# Reading an antibody interface on the protease Prp, one edit at a time

Target, ribosomal processing cysteine protease Prp from *Aminomonas paucivorans* (possibly one domain of it): MTSVRLFLEAGELVGLEAQGHAGFAPRGRDIVCAAVSVLVQTLELGMEDVIREPSLRIQCDPRKALRRVIWKRSDDPRVTALGETIRLALKAVAEAHPKQVCIVEVERDEANS

Starting binder, an antibody Fv made of VH and VL: VH: EVQLQQSGPELVKPGASVKMSCKASGYFIEERSTHWVKQKPGQGLEWIGYIHAFFGLIKYNEKFKGKATLTSDKSSSTAYMELSSLTSEDSAVYYCARARLMDYWGQGTLVTVSA VL: DIVMTQSPATLSVTPGDRVSLSCRASQSISKELHWYRQKSHESPRLLIKYISYLESGIPSRFSGSGSGSDFTLSINSVEPEDVGVYYCQNKGPDGATFGSGTKLEIK

Prp enzymes trim a short extension from one of the ribosome's proteins in certain bacteria. Residues are numbered sequentially along each chain as shown.

The binding site combined greasy and charged surface. Target helices supplied V38, Q41, L45, E48 and D49, strands supplied I58, C60 and R67, and a loop supplied R52, P54 and S55. In the starting model, VH covered most of the helices and strands: F54 and F55 lay against V38, Q41 and L45, E31 paired with R67, and R32 paired with E48. VL sat over the loop, with K31, E32, Y50 and Y53 gathered around R52 and P54.

Every structure and every outcome below was computed by a structure prediction model, whose interface score stood in for binding; nothing was measured in the laboratory. Each mutant was compared with the reference, meaning the best design up to that point, which at first was the starting binder.

## 1. VH E31D

Following E31D in VH, this binder was predicted to bind the target about as strongly as before, and the reference stayed unchanged. E31, in CDR-H1, had formed a salt bridge with target R67 and rested against it. D31 kept both interactions and added a hydrogen bond to target Q41. Aspartate is one carbon shorter than glutamate but carries the same negative charge, which probably explains why so little changed.

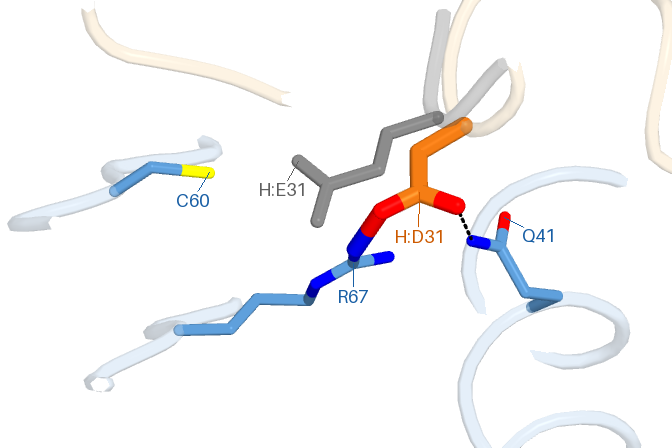
Close-up of VH E31D, with the old side chain in gray, the new one in orange and target residues Q41, C60 and R67 in blue. Only one of the repeated predictions is pictured each time, with dashes for its possible hydrogen bonds; the text follows the consensus of the predictions, so the two can differ.

## 2. VL E32W

Following E32W in VL, the complex with the target was predicted to be much less stable, so the edit was dropped. E32, in CDR-L1, had made a salt bridge with target R52. For the mutant, the model could not settle on a dependable placement, so no new contacts can be read from it. A likely factor is that tryptophan, bulky and uncharged, could not replace the negative charge facing R52.

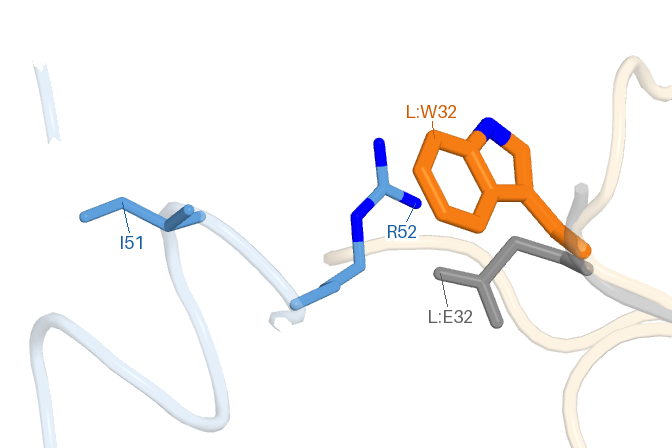
Close-up of VL E32W beside target residues I51 and R52.

## 3. VH E31L

The VH E31L variant's predicted affinity for the target decreased sharply, and the reference was kept. This was the CDR-H1 position that had paired with target R67. Leucine is similar in size to glutamate but has no charge, so it could not form that salt bridge. The binding arrangement was no longer modelled with confidence. Set beside E31D, the result suggests that the negative charge mattered more here than the exact length of the side chain.

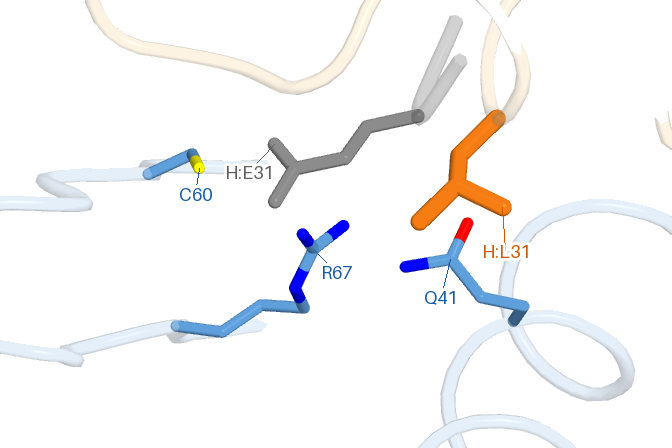
Close-up of VH E31L beside target residues Q41, C60 and R67.

## 4. VH L57F + VL Y53W

Following L57F in VH and Y53W in VL, this binder was predicted to bind the target more strongly, and the double mutant became the reference. L57, in CDR-H2, had only grazed target L45, while Y53, in CDR-L2, had lain against P54. Neither new side chain held a steady contact in this model. The pose shifted, and some neighboring contacts disappeared: VH R32 with I58, VH R100 with D49, and a VL K31 hydrogen bond to the backbone of I51. The contacts therefore do not explain the gain, and it cannot be assigned to either edit alone.

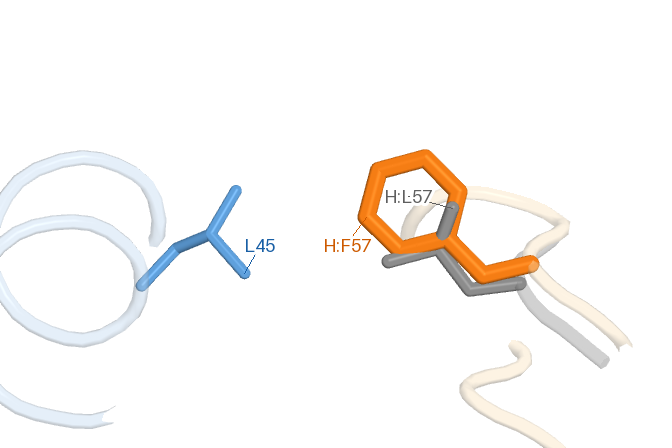
Close-up of VH L57F beside target residue L45.

## 5. VL E32D

Following E32D in VL, the complex with the target was predicted to be more stable, and the edit was carried forward. In the new reference, E32 had lost its steady contact with the target. D32 formed a salt bridge with target R52. The pose shifted again, and contacts returned elsewhere: VH R32 against I58, VH R100 against E48, and the VL K31 hydrogen bond to the backbone of I51. The shorter acid may simply have suited this pose better, pairing with R52 where glutamate had not.

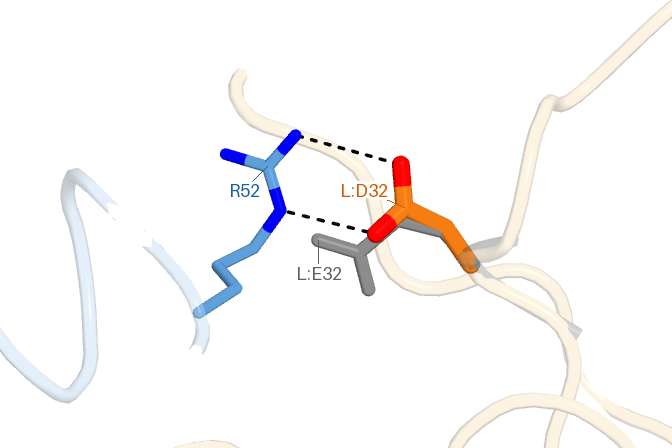
Close-up of VL E32D beside target residue R52.

## 6. VH G26Q

The VH G26Q variant's predicted affinity for the target was maintained, and the reference did not change. G26 sits in CDR-H1, at the margin of the site, where it made only slight contact with target C60 and P62. Q26 touched the same two residues just as lightly and reached R63 as well. Glutamine is much larger than glycine, but such faint contacts at the edge probably contributed little either way.

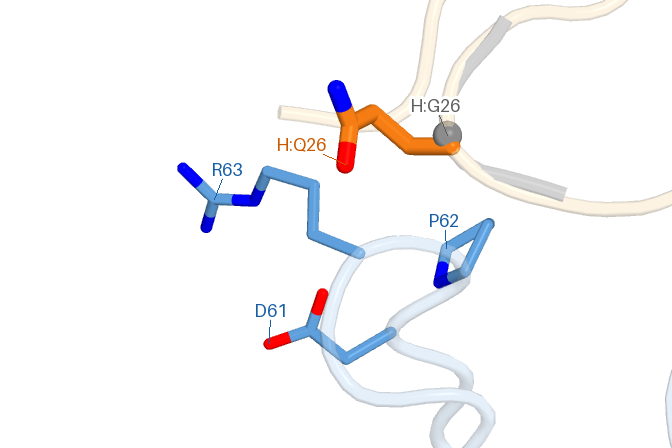
Close-up of VH G26Q beside target residues D61, P62 and R63.

## 7. VL Y50S

Following Y50S in VL, this binder was predicted to bind the target more weakly, and the edit was not kept. Y50, in CDR-L2, had lain across target R52 and P54. S50 still met P54 but no longer covered R52. Nearby, VL K31 lost its hydrogen bonds to the backbone of I51 and R52. Serine is small and has no aromatic ring, so the likely cost was lost coverage of the loop.

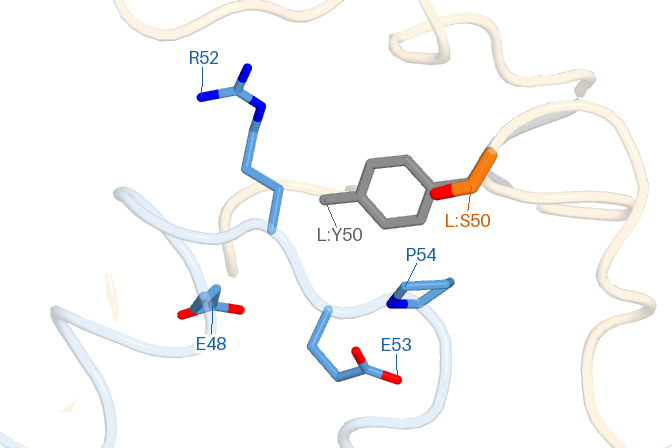
Close-up of VL Y50S beside target residues E48, R52, E53 and P54.

## 8. VH F54L

Following F54L in VH, the complex with the target was predicted to be less stable, and the reference stood. F54, in CDR-H2, had nestled against target A25, V38 and Q41. L54 kept only Q41. Contacts in CDR-H1 also went: F28 with P62, E31's packing against R67, and R32 with I58. Leucine is hydrophobic too, but it is smaller and lacks a ring, so it probably filled this patch less completely.

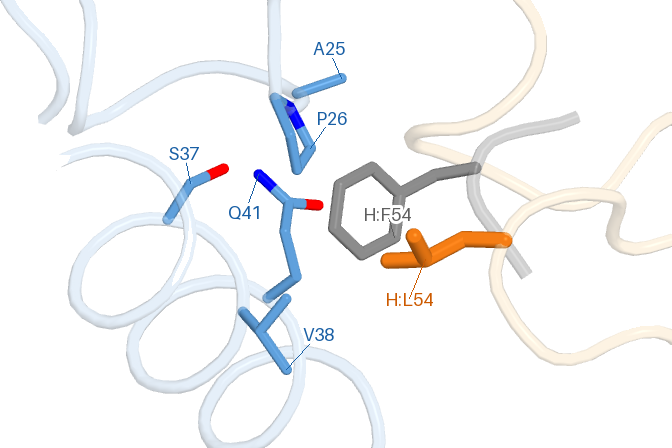
Close-up of VH F54L beside target residues A25, P26, S37, V38 and Q41.

## 9. VL Y50V

The VL Y50V variant's predicted affinity for the target decreased sharply, and the edit was set aside. The position is the same CDR-L2 tyrosine that covered target R52 and P54. With valine there, the model gave no trustworthy placement, so its contacts cannot be compared in detail. Like serine, valine has no aromatic ring. Being hydrophobic did not rescue it, which hints that the ring itself was useful at this position.

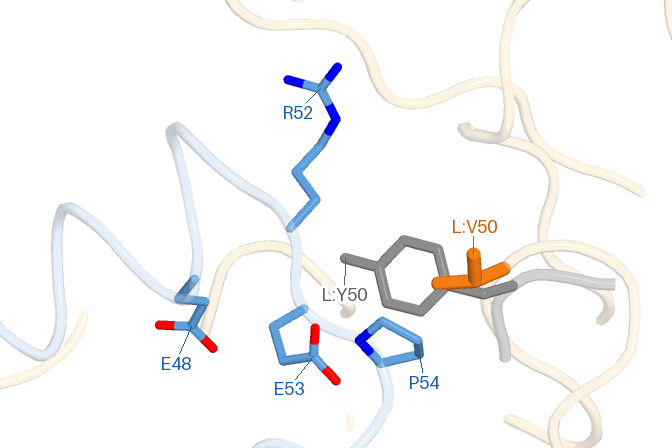
Close-up of VL Y50V beside target residues E48, R52, E53 and P54.

## 10. VH R32K + VL W53F

Following R32K in VH and W53F in VL, this binder was predicted to bind the target more weakly, and neither edit was carried forward. R32, in CDR-H1, had bridged to target E48 and rested on I58. K32 paired with both E44 and E48 but lost I58. In CDR-L2, W53 had by now settled against P54 and S55, while F53 kept only P54. Each edit gave up some packing, a plausible cause, but the two were never separated.

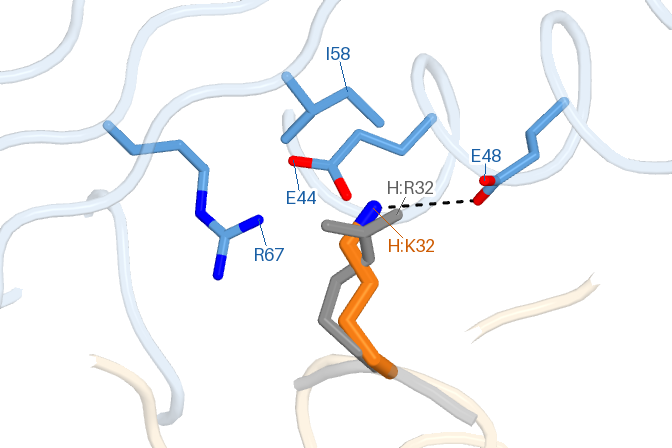
Close-up of VH R32K beside target residues E44, E48, I58 and R67.

## 11. VH F28Q + VH R98Y

Following F28Q and R98Y in VH, the complex with the target was predicted to be about equally stable, and the reference was retained. F28, in CDR-H1, had lain against target F24, R27 and P62, and Q28 lost all three. Position 98, in CDR-H3, had no steady contact before or after. Elsewhere, the E31 backbone gained a hydrogen bond to Q41, and R100 gained one to the backbone of E48 along with packing against D49. These gains may have offset the loss, though the separate effects are unknown.

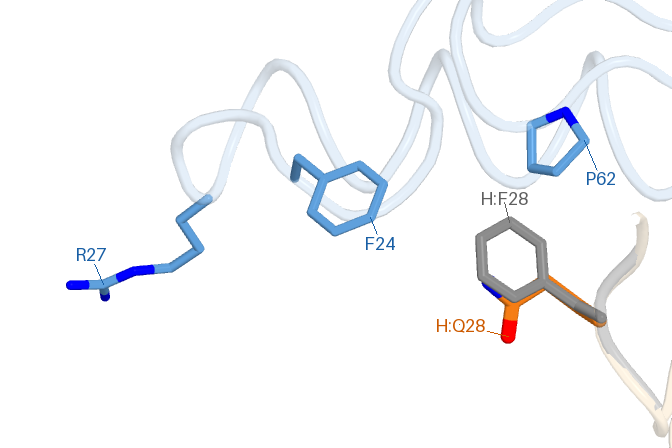
Close-up of VH F28Q beside target residues F24, R27 and P62.

## 12. VH F55Y + VH F57Y

The VH F55Y + F57Y variant's predicted affinity for the target decreased sharply, and the reference was unchanged. Both positions are in CDR-H2. F55 had been packed against target Q41 and L45, and F57, in the current pose, against L45. Each edit put a polar hydroxyl on a ring facing leucine, which may have been unfavorable. The mutant had no reliable modelled pose, and this result alone could not say which tyrosine was responsible.

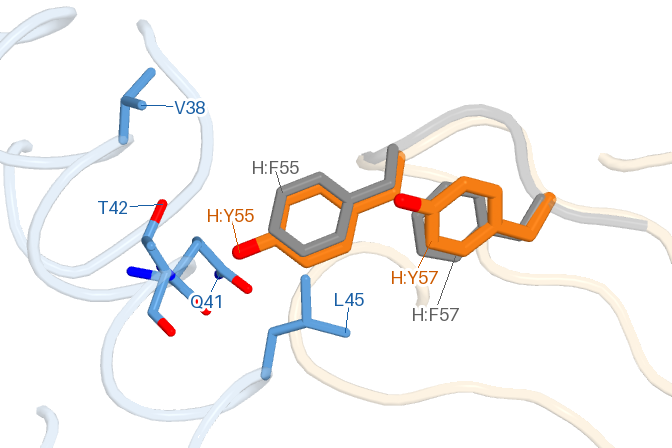
Close-up of VH F55Y and F57Y, the mutant laid onto the earlier design's pose, beside target residues V38, Q41, T42 and L45.

## 13. VH F55M

Following F55M in VH, this binder was predicted to bind the target much more weakly, and the edit was discarded. F55 had rested on target Q41 and L45. M55 made only a glancing contact with Q41 and none with L45. Methionine is hydrophobic but flexible and not aromatic, so it probably failed to replace the firm, flat surface of the phenylalanine ring.

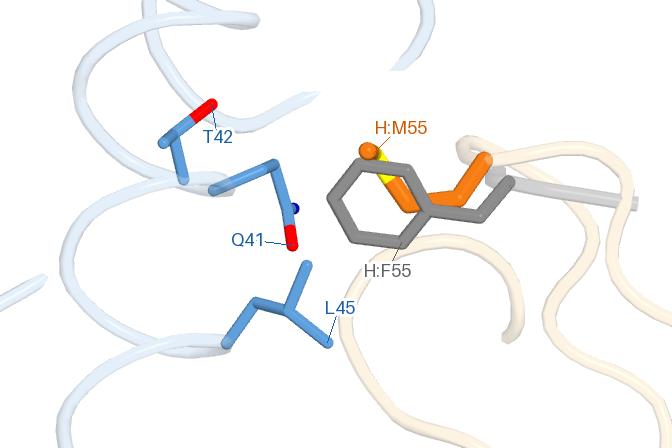
Close-up of VH F55M beside target residues Q41, T42 and L45.

## 14. VH F55Y

Following F55Y in VH, the complex with the target was predicted to be much less stable, and the reference remained in place. Here the tyrosine at 55 was tested without the one at 57. F55 again gave up its packing on target Q41 and L45 for a pose the model could not place with confidence. The single edit was therefore enough for a large predicted loss. Because tyrosine keeps the ring, the added hydroxyl is the likely problem.

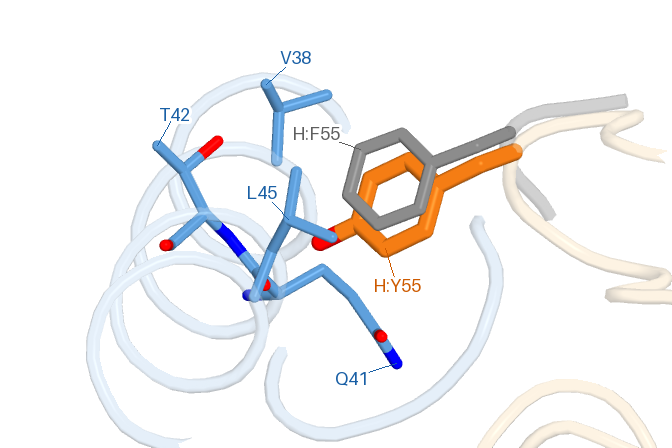
Close-up of VH F55Y, the mutant laid onto the earlier design's pose, beside target residues V38, Q41, T42 and L45.

## 15. VH H52K

The VH H52K variant's predicted affinity for the target increased, and the mutant became the reference. H52, in CDR-H2, had brushed only target Q41. K52 also made light contact with L45, E48 and D49, and the E31 backbone gained a hydrogen bond to R67. Lysine's positive charge near two acidic residues, E48 and D49, probably helped, although no salt bridge was modelled.

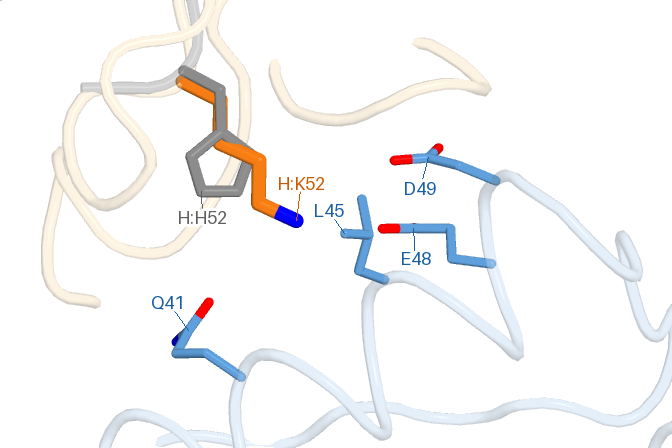
Close-up of VH H52K beside target residues Q41, L45, E48 and D49.

## 16. VH R100Y

Following R100Y in VH, this binder was predicted to bind the target about as strongly as before, and the reference was kept. R100, in CDR-H3, had lain against target E48 and R52, with its positive charge close to that of R52. Y100 covered the same two residues and added D49. Tyrosine removed the like-charge clash but also the attraction to acidic E48, and these effects may have roughly cancelled.

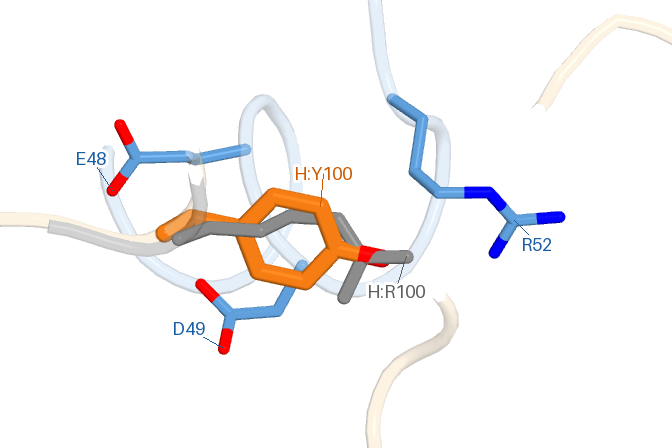
Close-up of VH R100Y beside target residues E48, D49 and R52.

## 17. VL K91R

Following K91R in VL, the complex with the target was predicted to be about equally stable, and nothing was carried forward. K91 is in CDR-L3 and had no steady contact with the target; R91 had none either. The edit also preserved the positive charge. A conservative swap away from the interface would be expected to matter little.

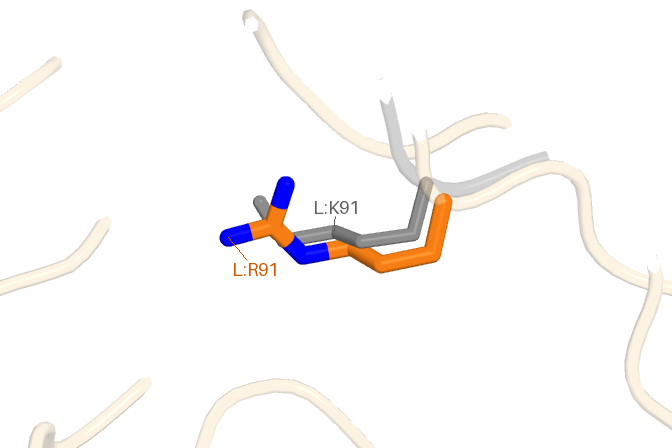
Close-up of VL K91R, where no target residue is close enough to be drawn.

## 18. VH F54L

The VH F54L variant's predicted affinity for the target decreased, and the reference held. This edit had been seen before, but now it was made alongside K52. F54 had packed against target S37, V38 and Q41, and L54 again kept only Q41. E31 turned to A25, losing its backbone hydrogen bond to R67 and its packing there, and R32 lost I58. The smaller side chain, without a ring, again seemed to cover the patch less well.

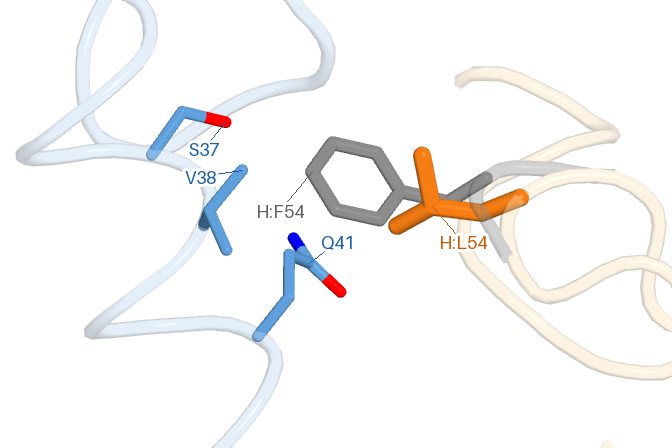
Close-up of VH F54L beside target residues S37, V38 and Q41.

## The overall best

The best design was the last reference, carrying L57F and H52K in VH and Y53W and E32D in VL. It was predicted to bind far more strongly than the starting binder, with a confidently modelled interface.

Final binder, VH and VL: VH: EVQLQQSGPELVKPGASVKMSCKASGYFIEERSTHWVKQKPGQGLEWIGYIKAFFGFIKYNEKFKGKATLTSDKSSSTAYMELSSLTSEDSAVYYCARARLMDYWGQGTLVTVSA VL: DIVMTQSPATLSVTPGDRVSLSCRASQSISKDLHWYRQKSHESPRLLIKYISWLESGIPSRFSGSGSGSDFTLSINSVEPEDVGVYYCQNKGPDGATFGSGTKLEIK

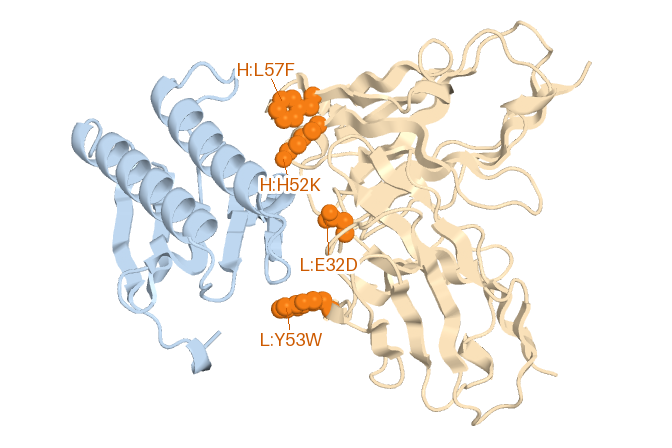
The whole final complex, with the target in pale blue, the binder in pale orange and the side chains that differ from the start as orange spheres.

## What this target wants from a binder

The predictions favored a firm aromatic anchor in CDR-H2. VH 55, against target Q41 and L45, favored phenylalanine strongly: methionine and tyrosine both cost a great deal. VH 54, over V38 and Q41, also favored phenylalanine, since leucine was worse in two different references. Phenylalanine at VH 57 came to rest on L45 in the final model, but it arrived together with W53 in VL, so its own value is unproven.

Charge had to match its surroundings. VH 31 faces target R67 and called for an acid: glutamate and aspartate ranked alike, while leucine did badly. VL 32 faces R52, where aspartate was favored over glutamate and tryptophan was poor. Near the acidic pair E48 and D49, lysine at VH 52 was favored over histidine. Arginine at VH 32 paired with E48 and covered I58; lysine there was tested only alongside W53F, so the preference for arginine is tentative.

On the VL side, tyrosine at 50 was favored for covering R52 and P54, and both serine and valine lost ground. Tryptophan at VL 53 lay against P54 and S55 in the final model, but both tests of that position included a second edit.

Other positions were more forgiving. VH 26, VH 100 and VL 91 accepted the changes tried, as did VH 28 and VH 98 when changed together. The predictions advise against removing the acids that face R67 and R52, adding a hydroxyl at VH 55, or trimming the aromatic rings at VH 54 and VL 50. Whether these preferences hold in a real binding experiment remains unknown.